# Side-chain swaps in a nanobody against a PBDC1 homolog

A lone cysteine sits among the helical residues of the site examined here, on the PBDC1 homolog from Ustilaginomycotina. Around it are aliphatic and charged side chains, and a neighbouring loop and strands supply aromatic ones. The binder is a 117-residue nanobody (VHH).

Target sequence, possibly a single domain of the protein: MSTGTFDANKAQNLPEIEKQMAVRCVEHAQTYWNLLEKIKPSTLRLTKLDDEMYEDFQASFPEFAESTDPKSVLKINEEAMKSPDGKEKWRVFINKYENKVADFNFGTLIRTDSSDEYTQFNTTFVTRLQFYVYEIARCRRGLNDWVYEKAQKEAAKEKAKKAAAGSK

Starting nanobody sequence: QVQLAESGGGLVQPGGSLRLSCSASGGGRLIIFMGWYRQAPGKQRELVASISLVSPESTNYADSVKGRFTISRDNVEKRVYLEMNNLKPEDTAVYYCNAEDTDGEYWGQGTQVTVSS

Backbone model:
Amino acid sequence: MSTGTFDANKAQNLPEIEKQMAVRCVEHAQTYWNLLEKIKPSTLRLTKLDDEMYEDFQASFPEFAESTDPKSVLKINEEAMKSPDGKEKWRVFINKYENKVADFNFGTLIRTDSSDEYTQFNTTFVTRLQFYVYEIARCRRGLNDWVYEKAQKEAAKEKAKKAAAGSK
Amino acid sequence: QVQLAESGGGLVQPGGSLRLSCSASGGGRLIIFMGWYRQAPGKQRELVASISLVSPESTNYADSVKGRFTISRDNVEKRVYLEMNNLKPEDTAVYYCNAEDTDGEYWGQGTQVTVSS
Repeated sequence: MSTGTFDANKAQNLPEIEKQMAVRCVEHAQTYWNLLEKIKPSTLRLTKLDDEMYEDFQASFPEFAESTDPKSVLKINEEAMKSPDGKEKWRVFINKYENKVADFNFGTLIRTDSSDEYTQFNTTFVTRLQFYVYEIARCRRGLNDWVYEKAQKEAAKEKAKKAAAGSK
Repeated sequence: QVQLAESGGGLVQPGGSLRLSCSASGGGRLIIFMGWYRQAPGKQRELVASISLVSPESTNYADSVKGRFTISRDNVEKRVYLEMNNLKPEDTAVYYCNAEDTDGEYWGQGTQVTVSS
């Protein structure tokens, strides 16, 4: 018997729709993480508008400008971002790209702290546009290069381990 | 491969409060939902509350606990909590933490909650 107060039939469509969205967000995060592992992130271009978006981001949010603080984008301040003032400022910024960036306002996952990996407690749900400007900045400022470097070290260790095992 | 650890159960009088905690470790994939199920002796396991780890404002509650229980996550402490208020004898059960990734579900060992005078 299905137990509790949830009627499995009544709730099927709502939880399934949320589950499908969550799966797509996780798949996007995994795809992006794989990209960071395979291509040196400081060389990445994420959109055809990266130059425009990066300059606009820094002008619109001077606290995130490289000249103000190159590490300002290292860790997202969720409280500030999701505050009433933060939401309004971001809404104005994001809407500039409504006809320029596909899926500009769709939800996705970003690492909260770029010095750590995608984990269930190091993710923030943001718009695709917010993801792009933070990650473009993180990549250009070298804050993601450690991901690539770690992947290269792990690949080298595995190759050495297989070579050592095969020598006998 | 995901390992879940529950804590916070115990004995409490009717009308009392308890806070359950669950942490998740291990695994190579992001967890998309975490939640709490409970099982009383001789009864089937039932959902109590769940929360999306993708969109944390997305929560579900059993009708029997709405308004009394709150599920939340804390990224600083890296835990999911179930705040249980106004506890009733029918809330007596073993409470299990549950996590779900894209491939399947994972379960903790359970923590006993007993509401009794």

All structures here are modelled, so every effect on binding is a prediction, not a measurement. Residues are numbered sequentially along each chain, without an antibody numbering scheme. Each mutant carries two swaps in the binder and is compared with the baseline, the best design up to that point. The first baseline is the starting nanobody, which cannot be placed reliably on the target.

## 1. R29Q and V54I

If R29Q and V54I are applied to the binder, predicted binding goes down. The first removes a positive charge from CDR1, and the second enlarges a hydrophobic side chain in CDR2. Neither design docks convincingly, so contacts cannot explain the drop. The baseline stays.

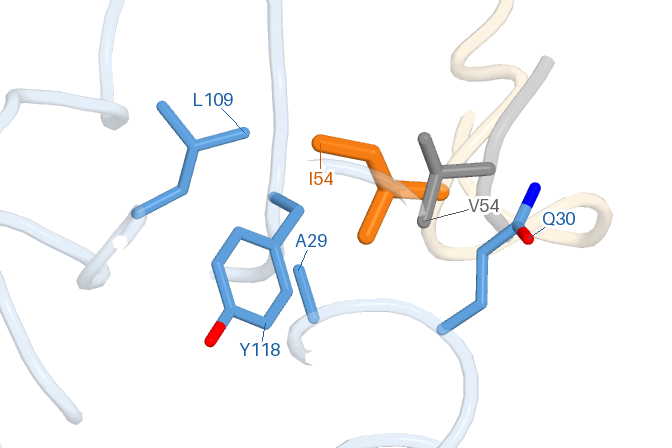
V54I near target Ala29, Gln30, Leu109 and Tyr118, with the old binder laid onto the new pose, the old side chain gray, the new one orange and target residues blue. These views use one predicted model apiece and draw its polar contacts as dashes; some don't hold up in repeat predictions, and the text doesn't count them.

## 2. R29Y and I31S

R29Y with I31S likely makes a looser binder than the baseline. CDR1 trades a charge for an aromatic ring, and a hydrophobic side chain for a small polar one. The binding mode remains uncertain, leaving the decline unexplained, and neither swap is kept.

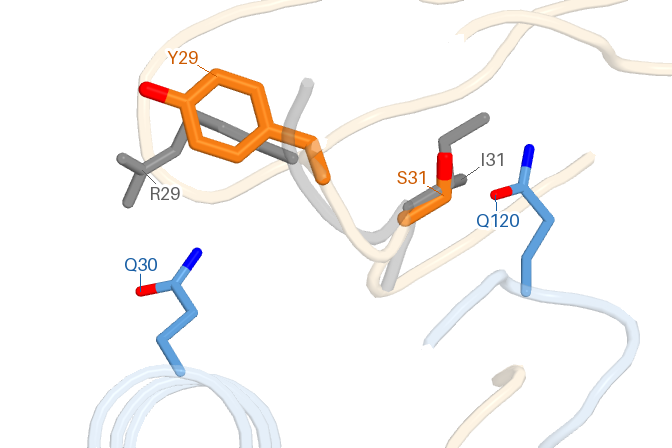
R29Y and I31S with target Gln30 and Gln120.

## 3. G28R and T102R

In a word, the prediction for G28R with T102R is better, and by a wide margin. The nanobody now settles into a defined position. In CDR3, binder Arg102 lies against target Val23 and forms a salt bridge with Glu27, a pairing that suits arginine's long hydrocarbon stem and charged tip. Binder Arg28, in CDR1, makes no lasting contact. Position 102 is thus the more plausible source of the gain, though it is not tested alone. This mutant becomes the baseline.

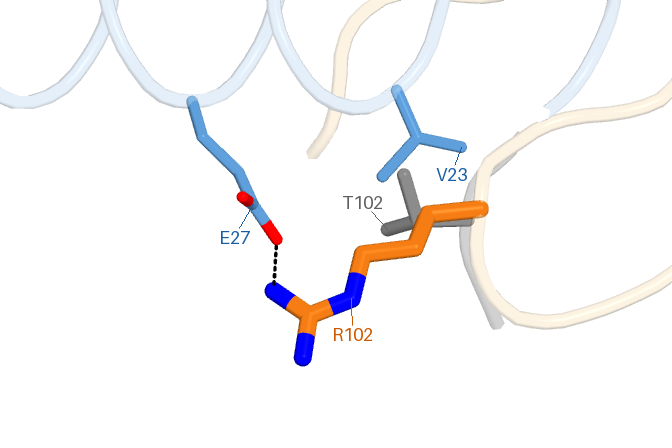
T102R with target Val23 and Glu27.

## 4. L30S and L53T

With L30S and L53T in place, binding is expected to weaken. Binder Leu30 in CDR1 rests against target Val26, Tyr118 and Thr119, whereas serine only grazes Val26. In CDR2, threonine preserves the leucine's contact with target Gln120.

The nanobody also shifts. Its Arg29 gains a hydrogen bond to target Gln30 and meets Trp33 and Tyr118, while its Arg73 loses a hydrogen bond to the backbone of target Thr123. The new contacts apparently do not repay the lost hydrophobic surface, and the baseline holds.

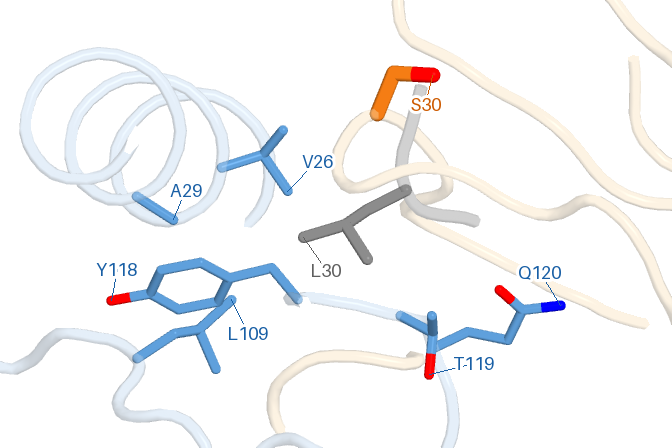
L30S with target Val26, Ala29, Leu109, Tyr118, Thr119 and Gln120.

## 5. L30I and S55I

L30I with S55I likely gives a tighter binder. Isoleucine at position 30 keeps the leucine's partners and also reaches target Gln120. In CDR2, Ser55 meets only target Phe125, while Ile55 spans Met21 and Phe125, nonpolar neighbours well suited to an aliphatic side chain.

Binder Pro56 takes over from Val54 against Phe125, and binder Arg73 loses its contacts with target Phe121 and the Thr123 backbone. Better hydrophobic coverage probably outweighs those losses, although the credit cannot be divided between the swaps. Both enter the baseline.

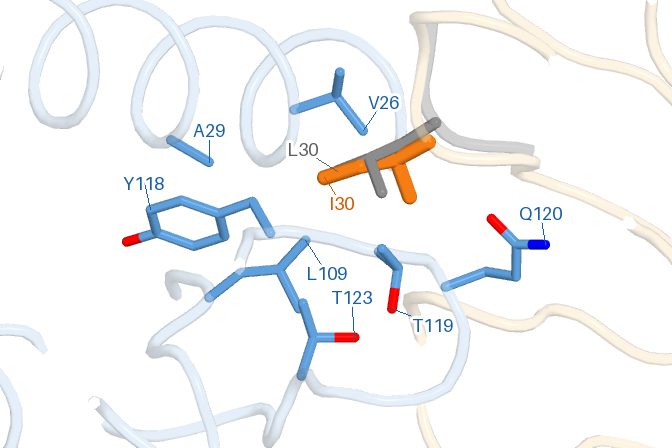
L30I with target Val26, Ala29, Leu109, Tyr118, Thr119, Gln120 and Thr123.

## 6. L53R and P56A

The short verdict on L53R with P56A is a much worse predicted binder. Arginine at position 53 leaves target Gln120 for a salt bridge with Glu78, which brings it close to the like charge of Lys82. Alanine at position 56 gives up the proline's contact with target Phe125.

As the nanobody moves, its Arg28 pairs with target Glu37 and its Met34 meets Gln120, but its Ile30 and Val54 part from Gln120 and Cys25, respectively. New salt bridges seem a poor exchange for the disrupted packing. The baseline is unchanged.

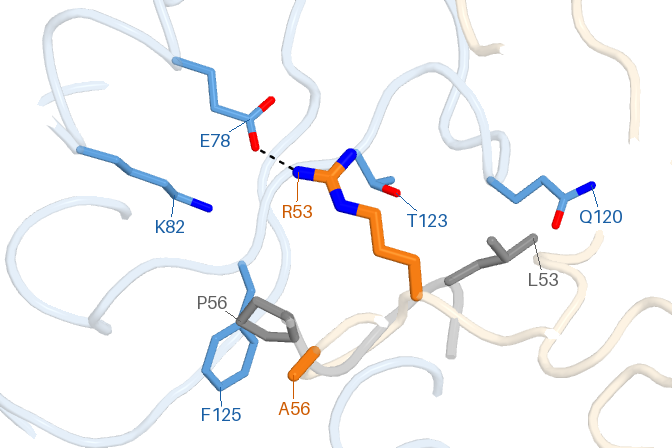
L53R and P56A with target Glu78, Lys82, Gln120, Thr123 and Phe125.

## 7. I32F and L53A

If I32F and L53A are introduced, predicted binding falls sharply. In the baseline, Ile32 of CDR1 sits on target Ala22 and Val23, and binder Leu53 touches Gln120. The mutant has no reliable placement. A ring may crowd the helix, or alanine may be too short for the loop, but the pair cannot distinguish these explanations. Both swaps are dropped.

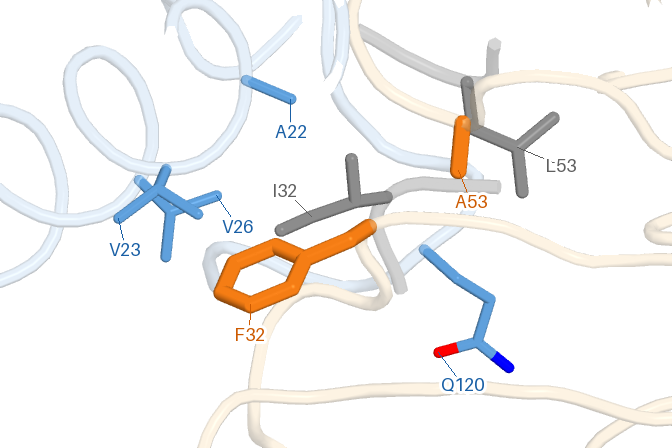
I32F and L53A with target Ala22, Val23, Val26 and Gln120.

## 8. I30G and R102G

I30G with R102G likely makes a far looser binder. The swaps remove the side chain that links target Val26 to the Tyr118–Gln120 loop and the one that covers Val23. The nanobody no longer docks convincingly, perhaps because glycine both strips away contact surface and loosens the CDRs. The baseline stays.

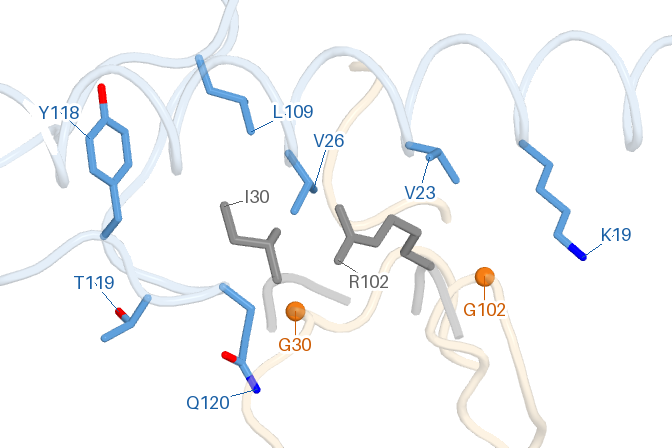
I30G and R102G with target Lys19, Val23, Val26, Leu109, Tyr118, Thr119 and Gln120.

## 9. I30F and I32W

Summed up in a word, I30F with I32W is predicted to be worse. Binder Phe30 newly reaches target Leu109 and Thr123 but loses Tyr118. Binder Trp32 covers Val23 and Val26 in place of Ala22 and Val23, and binder Arg102 is no longer in contact with Val23. The large rings appear to rearrange the packing without improving its fit, and neither is kept.

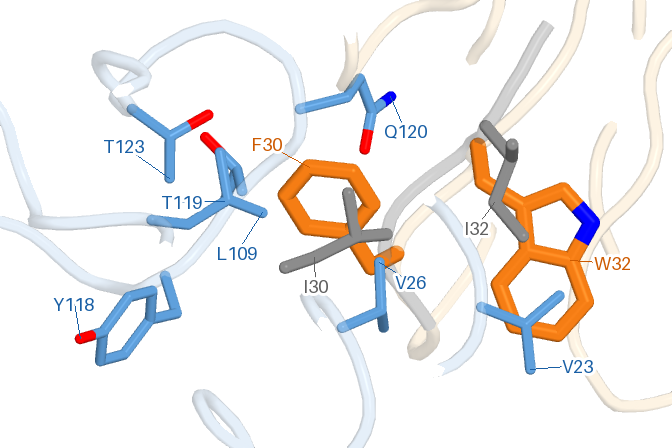
I30F and I32W with target Val23, Val26, Leu109, Tyr118, Thr119, Gln120 and Thr123.

## 10. I55L and R102H

Applying I55L and R102H lowers predicted binding. Leucine retains target Met21 and Phe125 and adds Glu18. Histidine stays on target Val23 and forms a hydrogen bond to Glu27, whereas this baseline's arginine shows only the Val23 contact. These contacts do not explain the decline, though losing a full positive charge near Glu27 could contribute. The baseline holds.

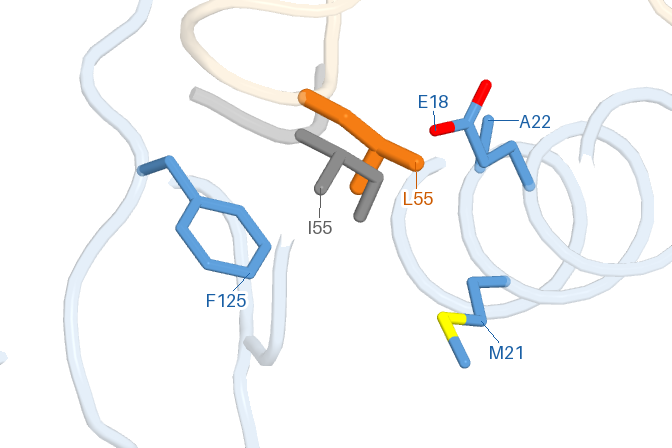
I55L with target Glu18, Met21, Ala22 and Phe125.

## 11. L53T and V54M

L53T with V54M likely leaves the binder much looser. In the baseline, binder Val54 nestles among target Ala22, Cys25 and Leu109, beside Leu53 on target Gln120. The mutant's position is unresolved. Methionine may be too long for the valine's niche, but L53T also appears in the weaker mutant 4, so either swap could be responsible. Neither is carried forward.

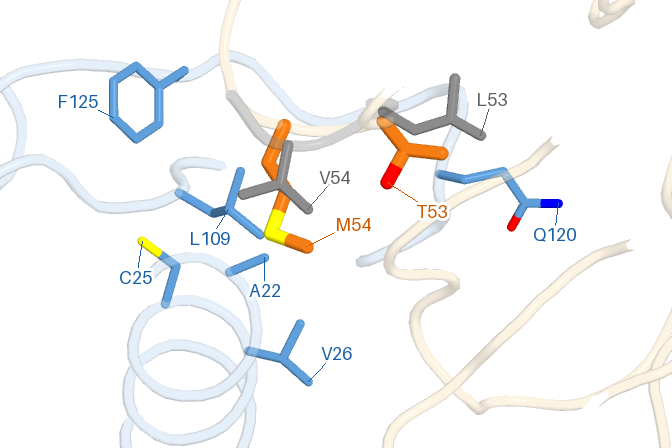
V54M and L53T with target Ala22, Cys25, Val26, Leu109, Gln120 and Phe125.

## 12. I31V and D101E

The word for I31V with D101E is neutral, as modelled binding hardly changes. Valine in CDR1 touches target Gln120 just as isoleucine does, and neither acidic residue at CDR3 position 101 engages the target persistently. Both swaps conserve chemistry and contacts, and the baseline is retained.

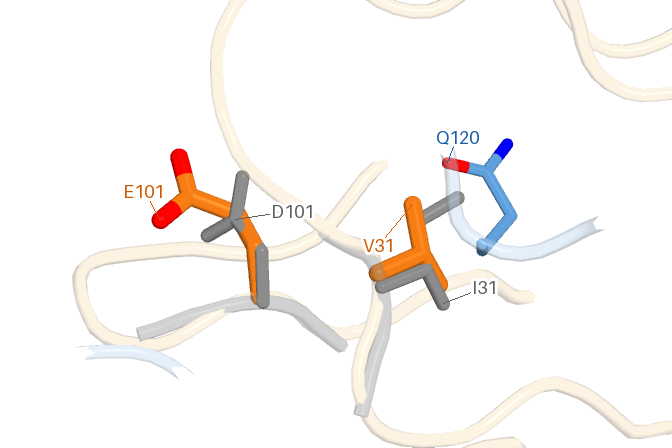
I31V and D101E with target Gln120.

## 13. M34L and L53D

If the binder takes M34L and L53D, binding is expected to drop steeply. Met34 in CDR1 only brushes target Phe121 in the baseline, while binder Leu53 lies against Gln120. The mutant cannot be placed with confidence. A short, charged aspartate is a poor stand-in for leucine and seems the likelier cause, although M34L is not tested separately. The baseline stays.

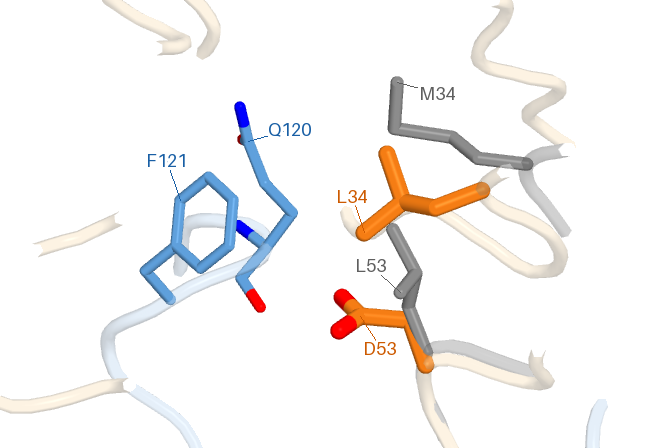
L53D and M34L with target Gln120 and Phe121.

## 14. F33N and R102Y

F33N with R102Y likely gives a looser binder. Phe33 in CDR1 leans on target Lys19, presumably along its hydrocarbon stem, and asparagine loses that contact. Binder Tyr102 extends from target Val23 to Val26 but offers no positive charge to nearby Glu27. Either loss might outweigh the extra packing, and both swaps are discarded.

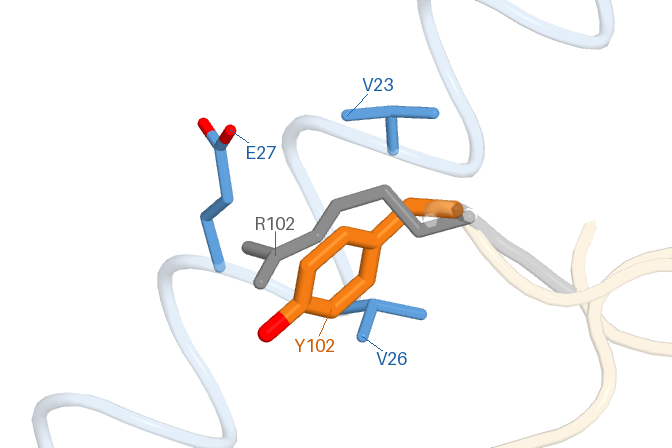
R102Y with target Val23, Val26 and Glu27.

## 15. I32S and I55R

In a word, I32S with I55R is predicted to be neutral. Serine only skims target Ala22 and Val26, where isoleucine sits firmly on Ala22 and Val23. Binder Arg55 preserves the contacts with target Met21 and Phe125 and adds a salt bridge to Glu18.

Nearby, binder Phe33 gains Ala22 and binder Val54 gains Met21 and Phe125, while binder Pro56 and Arg102 lose Phe125 and Val23, respectively. Gains and losses may simply cancel. The baseline is unchanged.

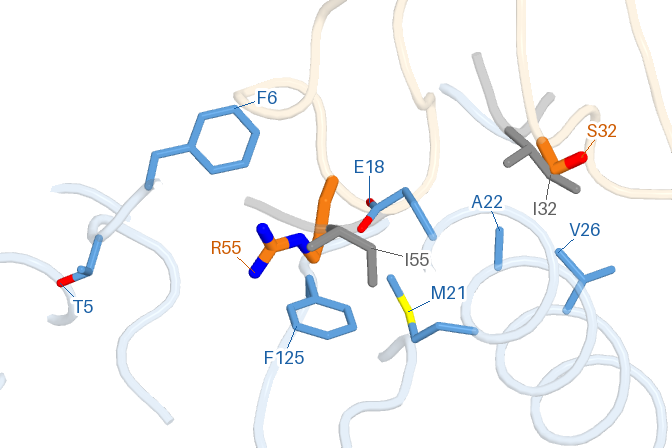
I55R and I32S with target Thr5, Phe6, Glu18, Met21, Ala22, Val26 and Phe125.

## 16. F33I and L53M

With F33I and L53M applied, predicted binding goes up. Isoleucine maintains the contact with target Lys19, suggesting that position 33 does not need a ring. Methionine keeps target Gln120 and extends to Phe121. Its flexible, nonpolar chain plausibly fits this loop better than the shorter or charged residues tried at position 53, though F33I may share the credit. This mutant becomes the baseline.

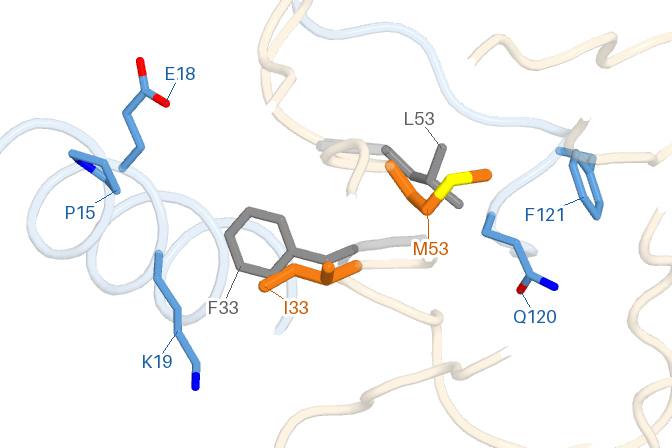
L53M and F33I with target Pro15, Glu18, Lys19, Gln120 and Phe121.

## 17. I30V and I31F

I30V with I31F likely makes a far looser binder. Valine at position 30 keeps target Val26 and Tyr118 but falls short of Gln120. Phenylalanine at position 31 meets Gln120 as isoleucine does, and binder Arg102 gains target Val26. A shortened side chain beside a bulky one may spoil the fit of CDR1, but these modest contact changes do not account for so large a drop. The baseline stays.

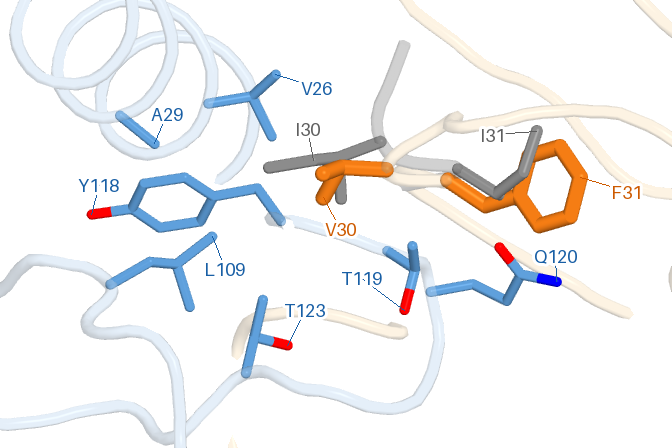
I30V and I31F with target Val26, Ala29, Leu109, Tyr118, Thr119, Gln120 and Thr123.

## The best design

Mutant 16 is the best overall, combining G28R, L30I, F33I, L53M, S55I and T102R. It has a confidently modelled interface and is predicted to bind far better than the starting nanobody.

Final sequence: QVQLAESGGGLVQPGGSLRLSCSASGGRRIIIIMGWYRQAPGKQRELVASISMVIPESTNYADSVKGRFTISRDNVEKRVYLEMNNLKPEDTAVYYCNAEDRDGEYWGQGTQVTVSS

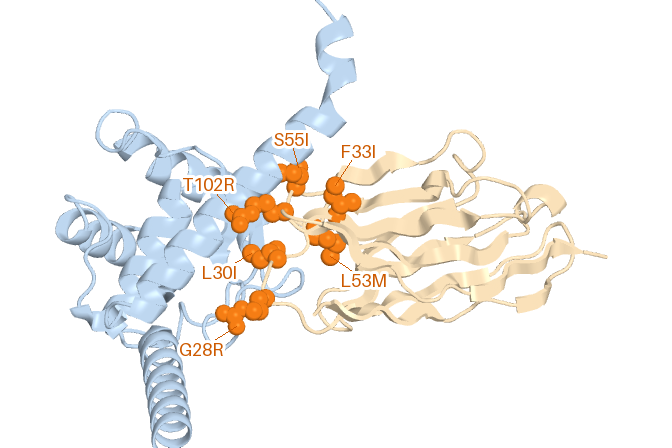
The final complex, with the target pale blue, the binder pale orange and side chains that differ from the start as orange spheres.

## What this target wants

The predictions favor a mostly aliphatic surface on CDR1 and CDR2, edged by complementary charges. Because every swap is tested in a pair, preferences at single positions remain inferences.

In CDR1, the favored residue is isoleucine throughout positions 30 to 33. Position 30 joins target Val26 to Tyr118 and Gln120, position 32 covers Val23 and Val26, and position 33 lies along Lys19. Position 31 meets Gln120 and appears to accept valine too.

In CDR2, the models favor a long, uncharged methionine at 53 against target Gln120 and Phe121, and a compact valine at 54 among Ala22, Cys25 and Leu109. Isoleucine at 55 covers Met21, Ala22 and Phe125, with proline at 56 also on Phe125. Arginine seems tolerable at 55, where it can reach target Glu18.

Around this core, CDR3 supplies the charges: binder Arg102 lies over target Val23 and pairs with Glu27, and binder Glu100 pairs with Lys19. Binder Ser58 forms a hydrogen bond to target Glu18, and framework Asn75 and Lys78 flank target Phe121.

The predictions argue against shrinking position 30, putting aromatic rings at 30 to 32, making 53 short or charged, enlarging 54, or replacing Arg102. An added contact or salt bridge is not enough by itself, and the predicted gains come when CDR3 supplies a positive charge or when nonpolar coverage grows around the existing core.